The target was peptide methionine sulfoxide reductase MsrA 2, an enzyme that repairs oxidized methionine. Its site combined helices and loops, with aromatic side chains lying among polar and charged ones, and a 66-residue minibinder faced it with two helices.

Target sequence: MTKEYATLAGGCFWCMVKPFTSYPGIKSVVSGYSGGHVDNPTYEQVCTNQTGHVEAVQITFDPEVTSFENILDIYFKTFDPTDDQGQFFDRGESYQPVIFYHDEHQKKAAEFKKQQLNEQGIFKKPVITPIKPYKNFYPAEDYHQDYYKKNPVHYYQYQRGSGRKAFIESHWGNQNA

Starting binder: SRERRLREIRELTEALRNFAAKHNEAARRYRATGDGQAKDQYRAMMEYQRENMERVIGKIEALLRQ

Computed backbone of the complex, before any changes:
């Protein structure tokens, strides 16, 4: 089975799943925790902002159908890449956006995409999304997986109340988020 | 084992404080808006944090009974 991984953080991981699920070549999108020093963390531990972990998704994709670059194009339309202190309503370390690169190709692709976005001037502030080496990924508790399907009204209300939906609409128009 | 339990309680207490802070911010926004849709949105955010707080309190109580 041909597959590659993308590990991406953009704040609340509930909001980071739906944008990818119907895109060609995506085999799975799993909500979880990445980048920290605590093994097998719980949601509560990560929410202390003391584990070094961020909320993230790990995307398994078929490189014969899509690419990391295509996944990055979707990713940058899902969050505020000018804010590295949290995302929208969700503040603190565990909600920092991060691109975790699995190899040198992904690192260079992420660096190039950030440069392109800064040159295009879409955002009023610099694109500062951290790029870090991939280290670990721990799937979140089952309650958190595919939240948009399991709790669609609550997902909708949270996404709008946080300010994420309005931000995406103002910069990219109506997106499937 | 006793030290591990105390460490777990400290972690859960920190999570509880963070959930309470998020709940209180959503409540401030709830009070500040006159828009009914925004009130529903902030209420949903408060309810989620309340569920988190209740879960944490239950875990602390279980550790204290040991």
């Amino acid at each position: 089975m041909t597959k590659e991984y993308a590990t991406l953080a953009g704040g609340c991981f509930w909001c980071m799943v739906k944008p990818f699920t119907s895109y060609p070549g995506i085999k799975s999108v799993v909500s979880g925790y990445s980048g920290g020093h605590v093994d097998n963390p719980t949601y509560e531990q990560v929410c202390t902002n003391q584990t070094g972990h961020v909320e993230a998704v790990q995307i398994t994709f078929d490189p014969e159908v899509t690419s990391f670059e295509n996944i990055l194009d979707i990713y940058f339309k899902t969050f505020d890449p000018t804010d590295d202190q949290g995302q929208f309503f969700d503040r603190g370390e565990s909600y920092q956006p991060v691109i975790f690169y699995h190899d040198e190709h992904q690192k260079k692709a992420a660096e190039f995409k950030k440069q392109q976005l800064n040159e295009q001037g879409i955002f009023k502030k610099p694109v500062i999304t951290p790029i870090k080496p991939y280290k670990n990924f721990y799937p979140a508790e089952d309650y958190h997986q595919d939240y948009y399907k399991k709790n669609p009204v609550h997902y909708y209300q949270y996404q709008r109340g946080s300010g994420r939906k309005a931000f995406i609409e103002s910069h990219w128009g109506n997106q499937n988020a | 084992s006793r030290e591990r339990r105390l460490r777990e309680i400290r972690e859960l207490t920190e999570a509880l404080r963070n959930f309470a802070a998020k709940h209180n911010e959503a409540a401030r926004r709830y009070r500040a808006t006159g828009d009914g849709q925004a009130k529903d949105q902030y209420r949903a955010m408060m309810e989620y944090q309340r569920e988190n707080m209740e879960r944490v309190i239950g875990k602390i109580e279980a550790l204290l009974r040991q």

All structures and outcomes described here were predicted, and none was measured. Each design was made from and compared with the template, the best binder up to that point.

E11D/L12I changed binder Glu11, which hydrogen-bonded to target Gln45, and binder Leu12, which rested against target Glu44. Upon these first-helix mutations, the complex was predicted to form less readily. Asp11 only grazed target Thr48, Ile12 scarcely reached Glu44, and binder Arg55 lost its salt bridge to Glu44. Reduced reach may have mattered at either position.

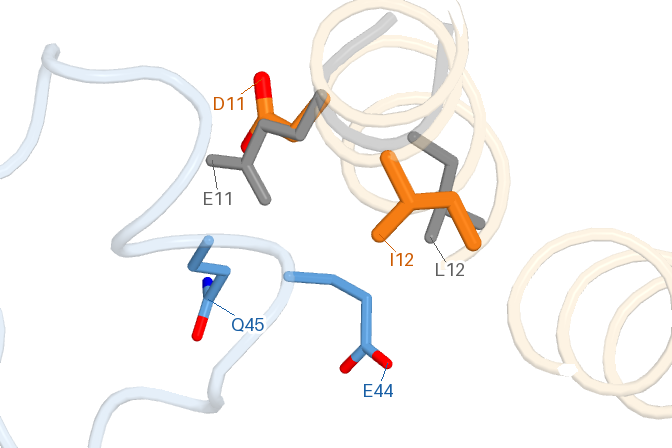
E11D/L12I near target Glu44 and Gln45, with old side chains in gray, new ones in orange and target residues in blue. Dashes in these pictures mark polar contacts in a single prediction; some don't hold up in repeat predictions, and the text doesn't count them.

L12K put a positive charge in place of the leucine against target Glu44. For this variant, predicted binding deteriorated sharply. No reliable pose emerged, but the nearby acid apparently could not compensate for losing a hydrophobic side chain.

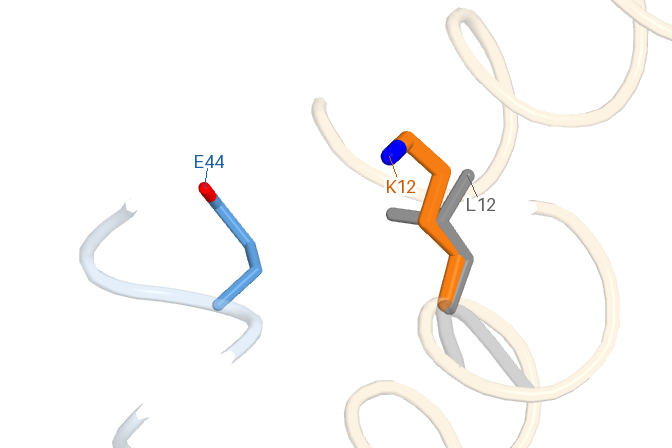
L12K laid onto the template's pose, beside target Glu44.

A15L enlarged binder Ala15, which also touched target Glu44. With leucine, the binder was expected to bind far less tightly. Its placement became uncertain, perhaps because there was room only for a small residue.

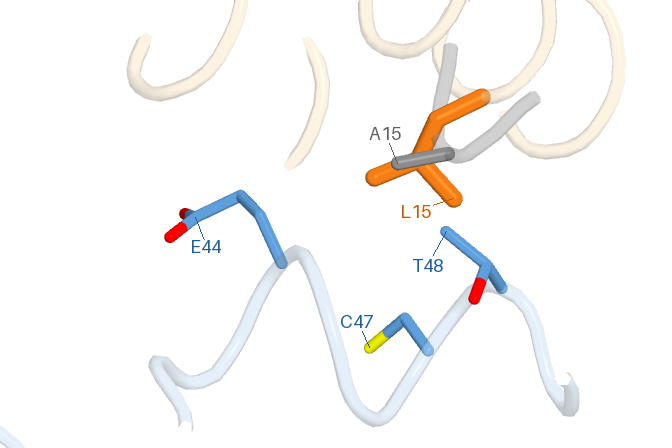
A15L with target Glu44, Cys47 and Thr48.

On the second helix, R55M removed the arginine paired with target Glu44. Upon this mutation, the modelled complex formed much less readily. Its geometry was unresolved, though methionine's lack of both charge and hydrogen-bond donors offered a plausible cause.

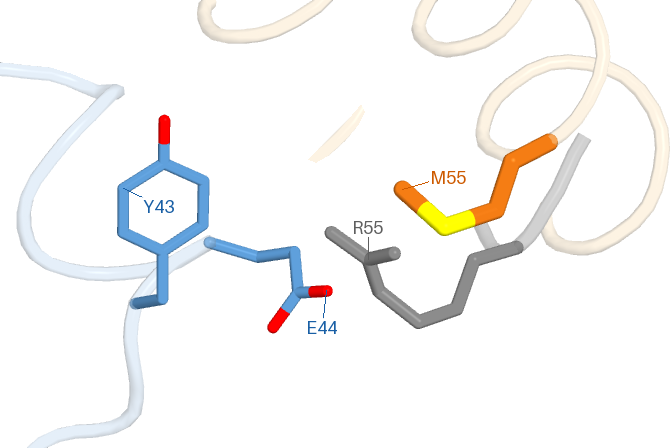
R55M beside target Tyr43 and Glu44.

E51Y replaced binder Glu51, which only brushed target Tyr143. For the tyrosine variant, computed binding worsened greatly. No dependable pose was found, and so faint an original contact did not explain the loss.

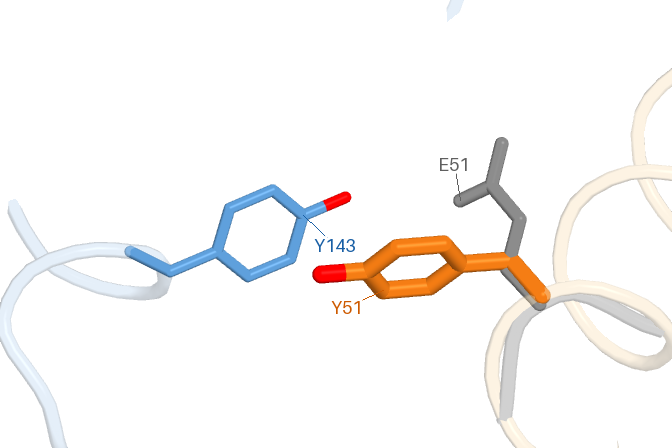
E51Y overlaid on the template's pose, near target Tyr143.

K22D reversed the charge of binder Lys22, which lay against Phe89, paired with Asp90 and hydrogen-bonded to Tyr95 in the target's loops. With aspartate, much weaker binding was expected. The binder could not be placed with confidence. A short acid probably could not make those contacts and may have repelled Asp90.

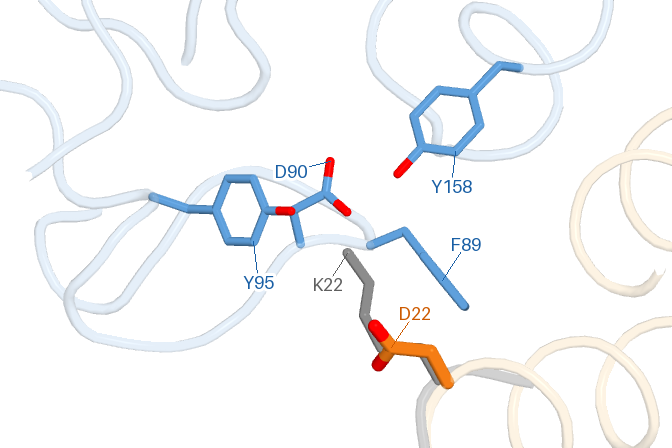
K22D superimposed on the template's pose, with target Phe89, Asp90, Tyr95 and Tyr158.

M45D altered binder Met45, which nestled against target Phe89, Tyr158 and Gly161. Upon this change, the complex was predicted to form far less readily. It had no clear arrangement, likely because burying a carboxylate against a largely nonpolar patch is costly.

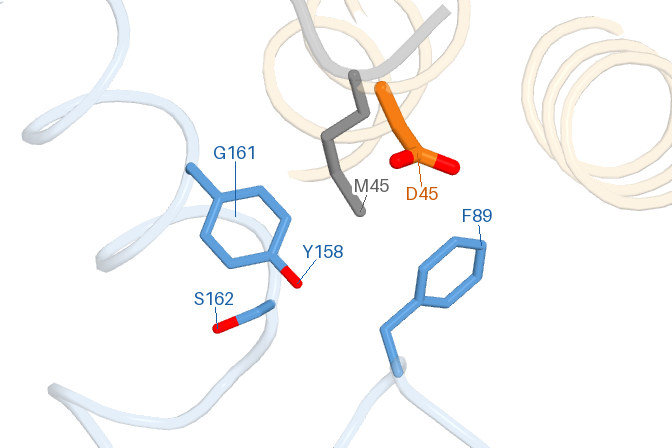
M45D among target Phe89, Tyr158, Gly161 and Ser162.

N18L replaced binder Asn18, whose amide hydrogen-bonded to the backbone of target Cys47. For this design, modelled binding deteriorated. Leu18 still touched Cys47, while binder Lys22 came away from target Phe89. Nonpolar contact seemed a poor substitute for the hydrogen bond.

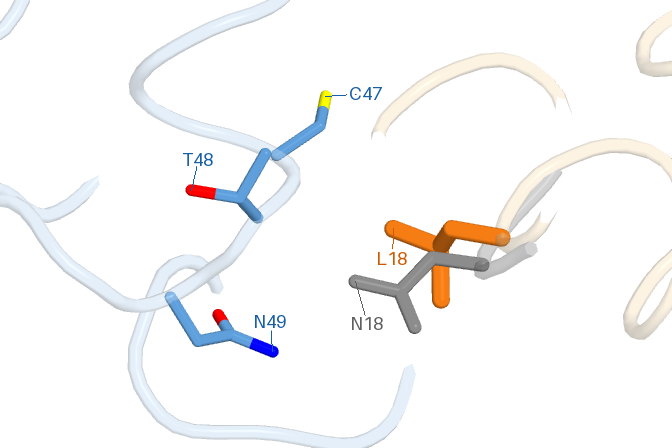
N18L beside target Cys47, Thr48 and Asn49.

E14I changed binder Glu14, which leaned on target Thr48. With isoleucine, the binder was expected to bind more tightly, and this design became the template. Ile14 kept the same partner, whose methyl group probably suited a hydrocarbon better than an acid.

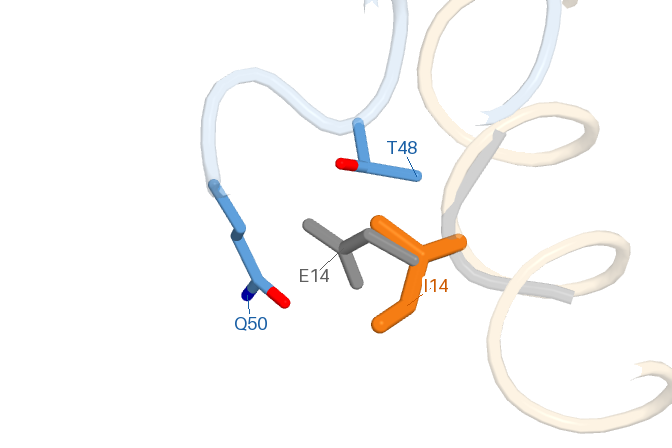
E14I with target Thr48 and Gln50.

R29T shortened binder Arg29, which lay against target Phe89. Upon this mutation, the computed complex formed much less readily. Thr29 made no lasting target contact. Binder Lys22 lost its hold on target Phe89 and Asp90, and binder Gln41 left target Gln157, although binder Tyr48 gained target Tyr158. The long arginine may have helped seat the binder against the loop.

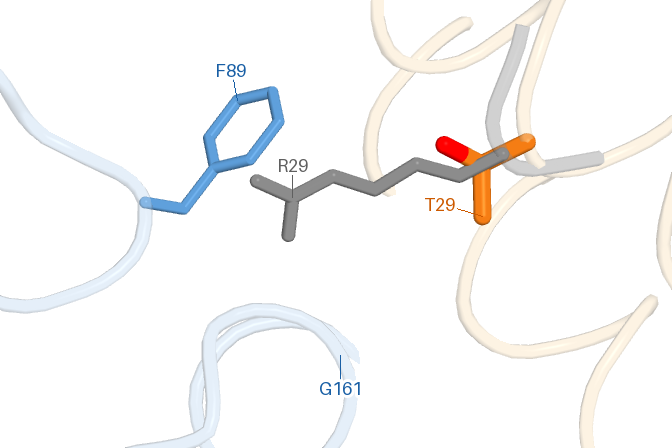
R29T near target Phe89 and Gly161.

Q41D put an acid in place of binder Gln41, which touched target Gln157, Arg160 and Gly161. For this variant, predicted binding improved greatly, and Q41D joined E14I in the template. Asp41 stayed against Gln157 and Arg160 and formed a salt bridge with the latter, which binder Gln37 now also touched. The charge pair likely outweighed the hydrogen bonds lost from binder Ala44 to target His154 and from binder Tyr48 to target Tyr43.

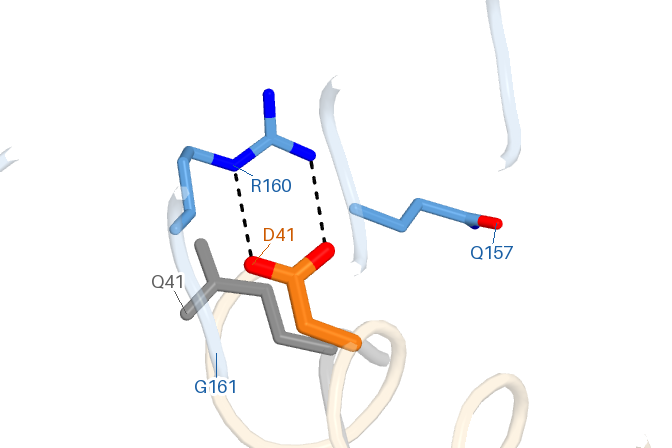
Q41D with target Gln157, Arg160 and Gly161.

F19V/A44L shrank binder Phe19, which covered target Tyr43 and Cys47, and enlarged binder Ala44, next to target Gln157. With both, the binder was expected to bind far less tightly. Val19 had no stable target contact, whereas Leu44 still met Gln157. Binder Tyr42, Tyr48 and Arg55 lost interactions with target Gly161, Tyr143 and Glu44, respectively. The missing ring was a plausible cause, but neither mutation was tested alone.

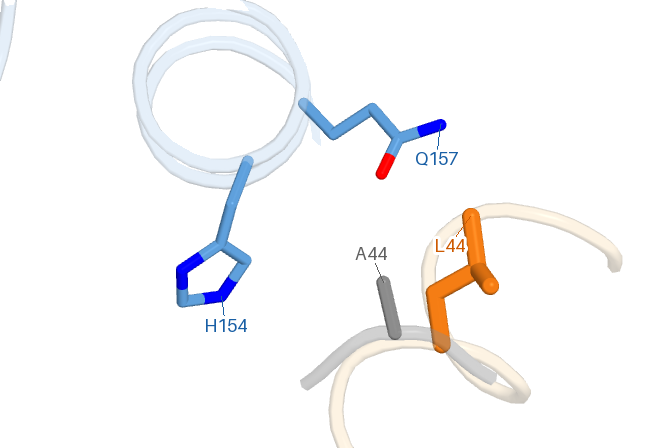
A44L beside target His154 and Gln157.

F19W/E25M enlarged that same phenylalanine and replaced binder Glu25, which touched target Phe89. Upon these mutations, the complex was predicted to form much less readily. Both new residues kept their partners, but binder Glu11, Ala15 and Tyr48 lost interactions with target Gln45, Glu44 and Tyr143, respectively. The bulky indole may have shifted the binder, though Met25 could also have contributed.

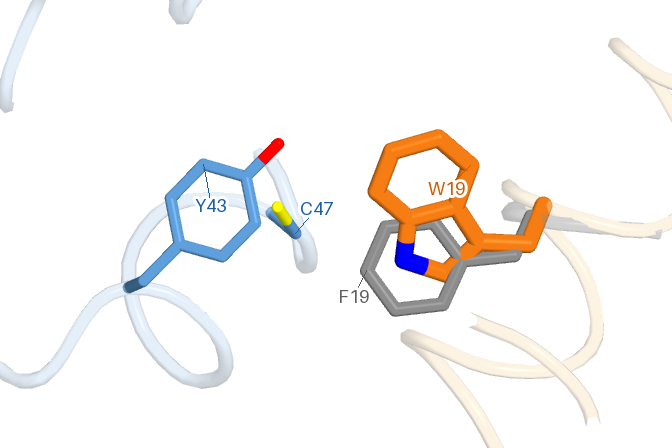
F19W with target Tyr43 and Cys47.

V56A trimmed binder Val56, which hardly reached target Glu44. For this design, predicted binding persisted about unchanged, and the template was kept. Ala56 had no consistent target contact. Glu44 lost its salt bridge to binder Arg55 but gained packing from binder Phe19 and Lys59, possibly an even trade.

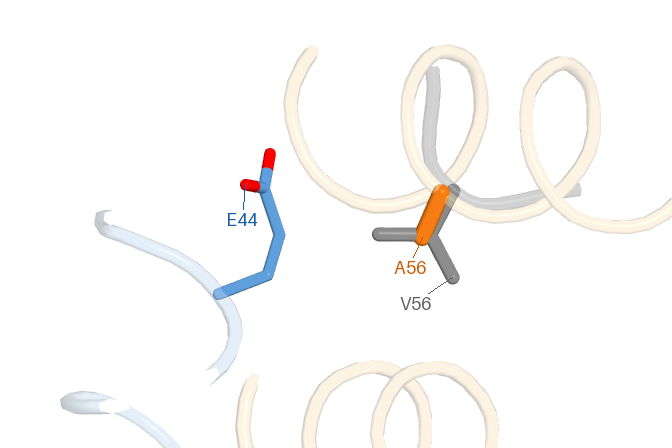
V56A near target Glu44.

A26I added bulk at binder Ala26, against target Phe89. With isoleucine, the binder was expected to bind about as tightly, and the mutation was not retained. Ile26 met the same ring, suggesting spare room but little to gain from filling it.

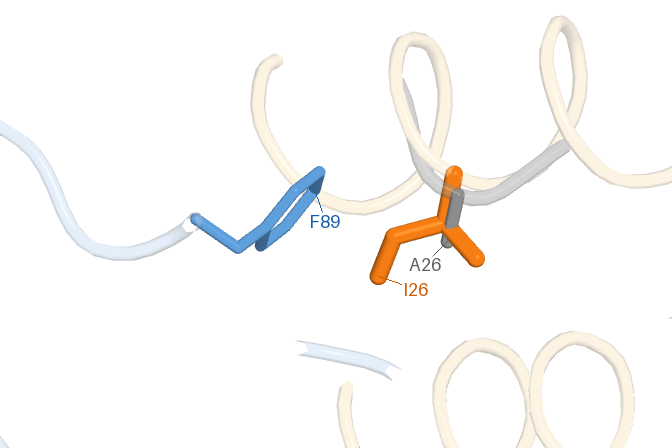
A26I beside target Phe89.

Y48W enlarged binder Tyr48, which in this template touched target Trp14, Tyr143 and His154. Upon this mutation, the modelled complex formed about as readily, so tyrosine stayed. Trp48 kept those partners and added target Tyr43 and His144, but the wider contact brought no evident benefit.

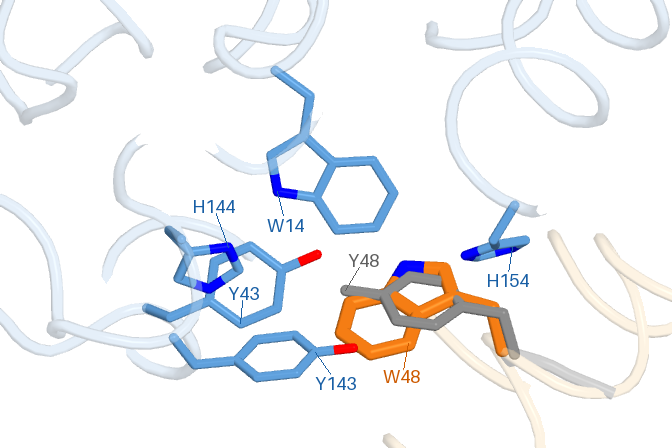
Y48W among target Trp14, Tyr43, Tyr143, His144 and His154.

Y42M/A44L changed binder Tyr42 and Ala44, which touched target Gly161 and Gln157, respectively. For this pair, computed binding deteriorated. Both contacts survived, but binder Asp41 traded Gln157 for Gly161, binder Met45 gained target Ser162, and binder Tyr48 lost target Tyr143. Leu44 may have crowded Asp41, although its effect could not be separated from that of Met42.

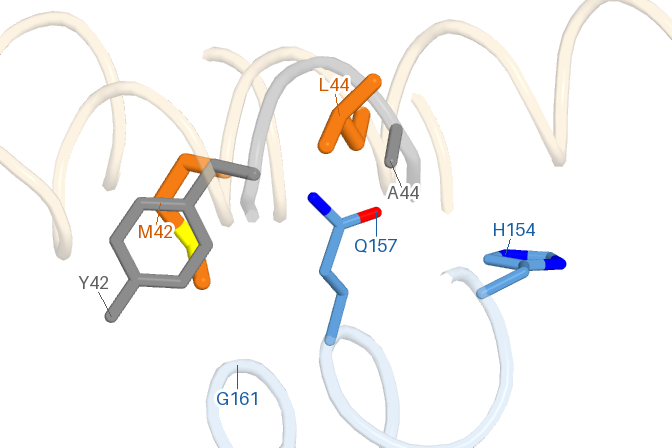
Y42M/A44L with target His154, Gln157 and Gly161.

Y48I/V56A replaced the binder tyrosine against target Trp14, Tyr143 and His154, and the valine that skimmed target Glu44. With both, the binder was expected to bind more tightly, and the pair was kept. Ile48 sat against target Trp14, His154 and Tyr158, while Ala56 only grazed Glu44. Binder Phe19 gained contact with Glu44, and binder Arg55 exchanged its salt bridge for packing and a hydrogen bond with target Tyr143. Since V56A alone had been neutral, the gain probably came from the fit of the compact isoleucine, alone or together with Ala56.

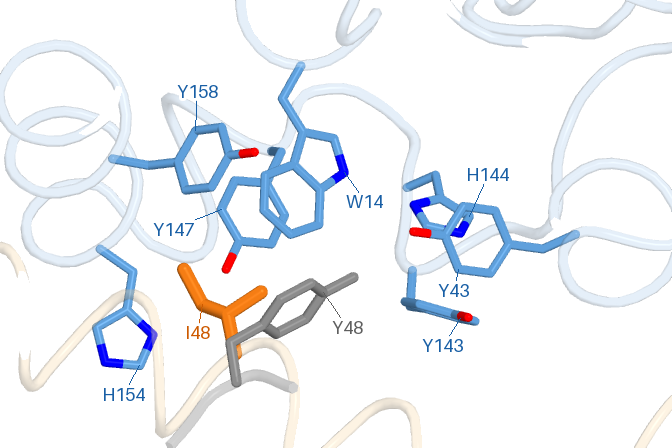
Y48I among target Trp14, Tyr43, Tyr143, His144, Tyr147, His154 and Tyr158.

The best design overall carried E14I/Q41D/Y48I/V56A. It had a confidently modelled interface and was predicted to bind far better than the starting binder.

Final binder: SRERRLREIRELTIALRNFAAKHNEAARRYRATGDGQAKDDYRAMMEIQRENMERAIGKIEALLRQ

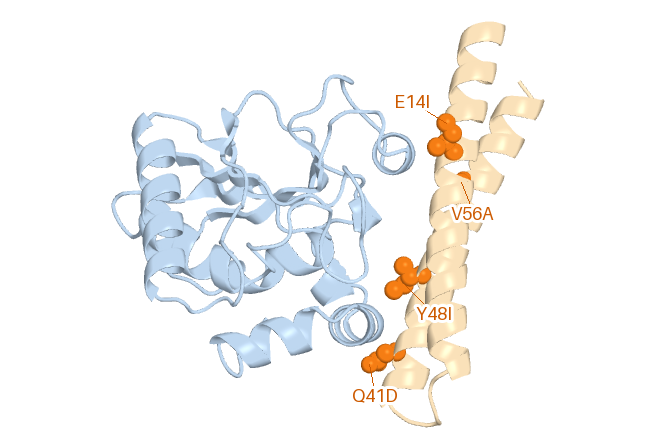
The whole final complex, with the target in pale blue, the binder in pale orange and side chains that differ from the start as orange spheres.

On the binder's first helix, the predictions favored hydrophobic Leu12 and small Ala15 against target Glu44, nonpolar Ile14 on target Thr48, and the Asn18 amide at the backbone of target Cys47. They also favored long, basic Lys22 and Arg29 at the target loop bearing Phe89 and Asp90. Binder Phe19 seemed best kept, though it was changed only alongside other mutations.

On the second helix, they favored acidic Asp41 opposite target Arg160, nonpolar Met45 against target Phe89 and Tyr158, compact Ile48 by target Trp14 and His154, and Arg55 within reach of target Glu44 or Tyr143. Binder positions 26 and 56 tolerated the nonpolar swaps tried. The predictions argued against lysine at binder position 12, acids at 22 or 45, a short residue at 29, nonpolar replacements at 18 or 55, and added bulk at 15, 51 and possibly 44.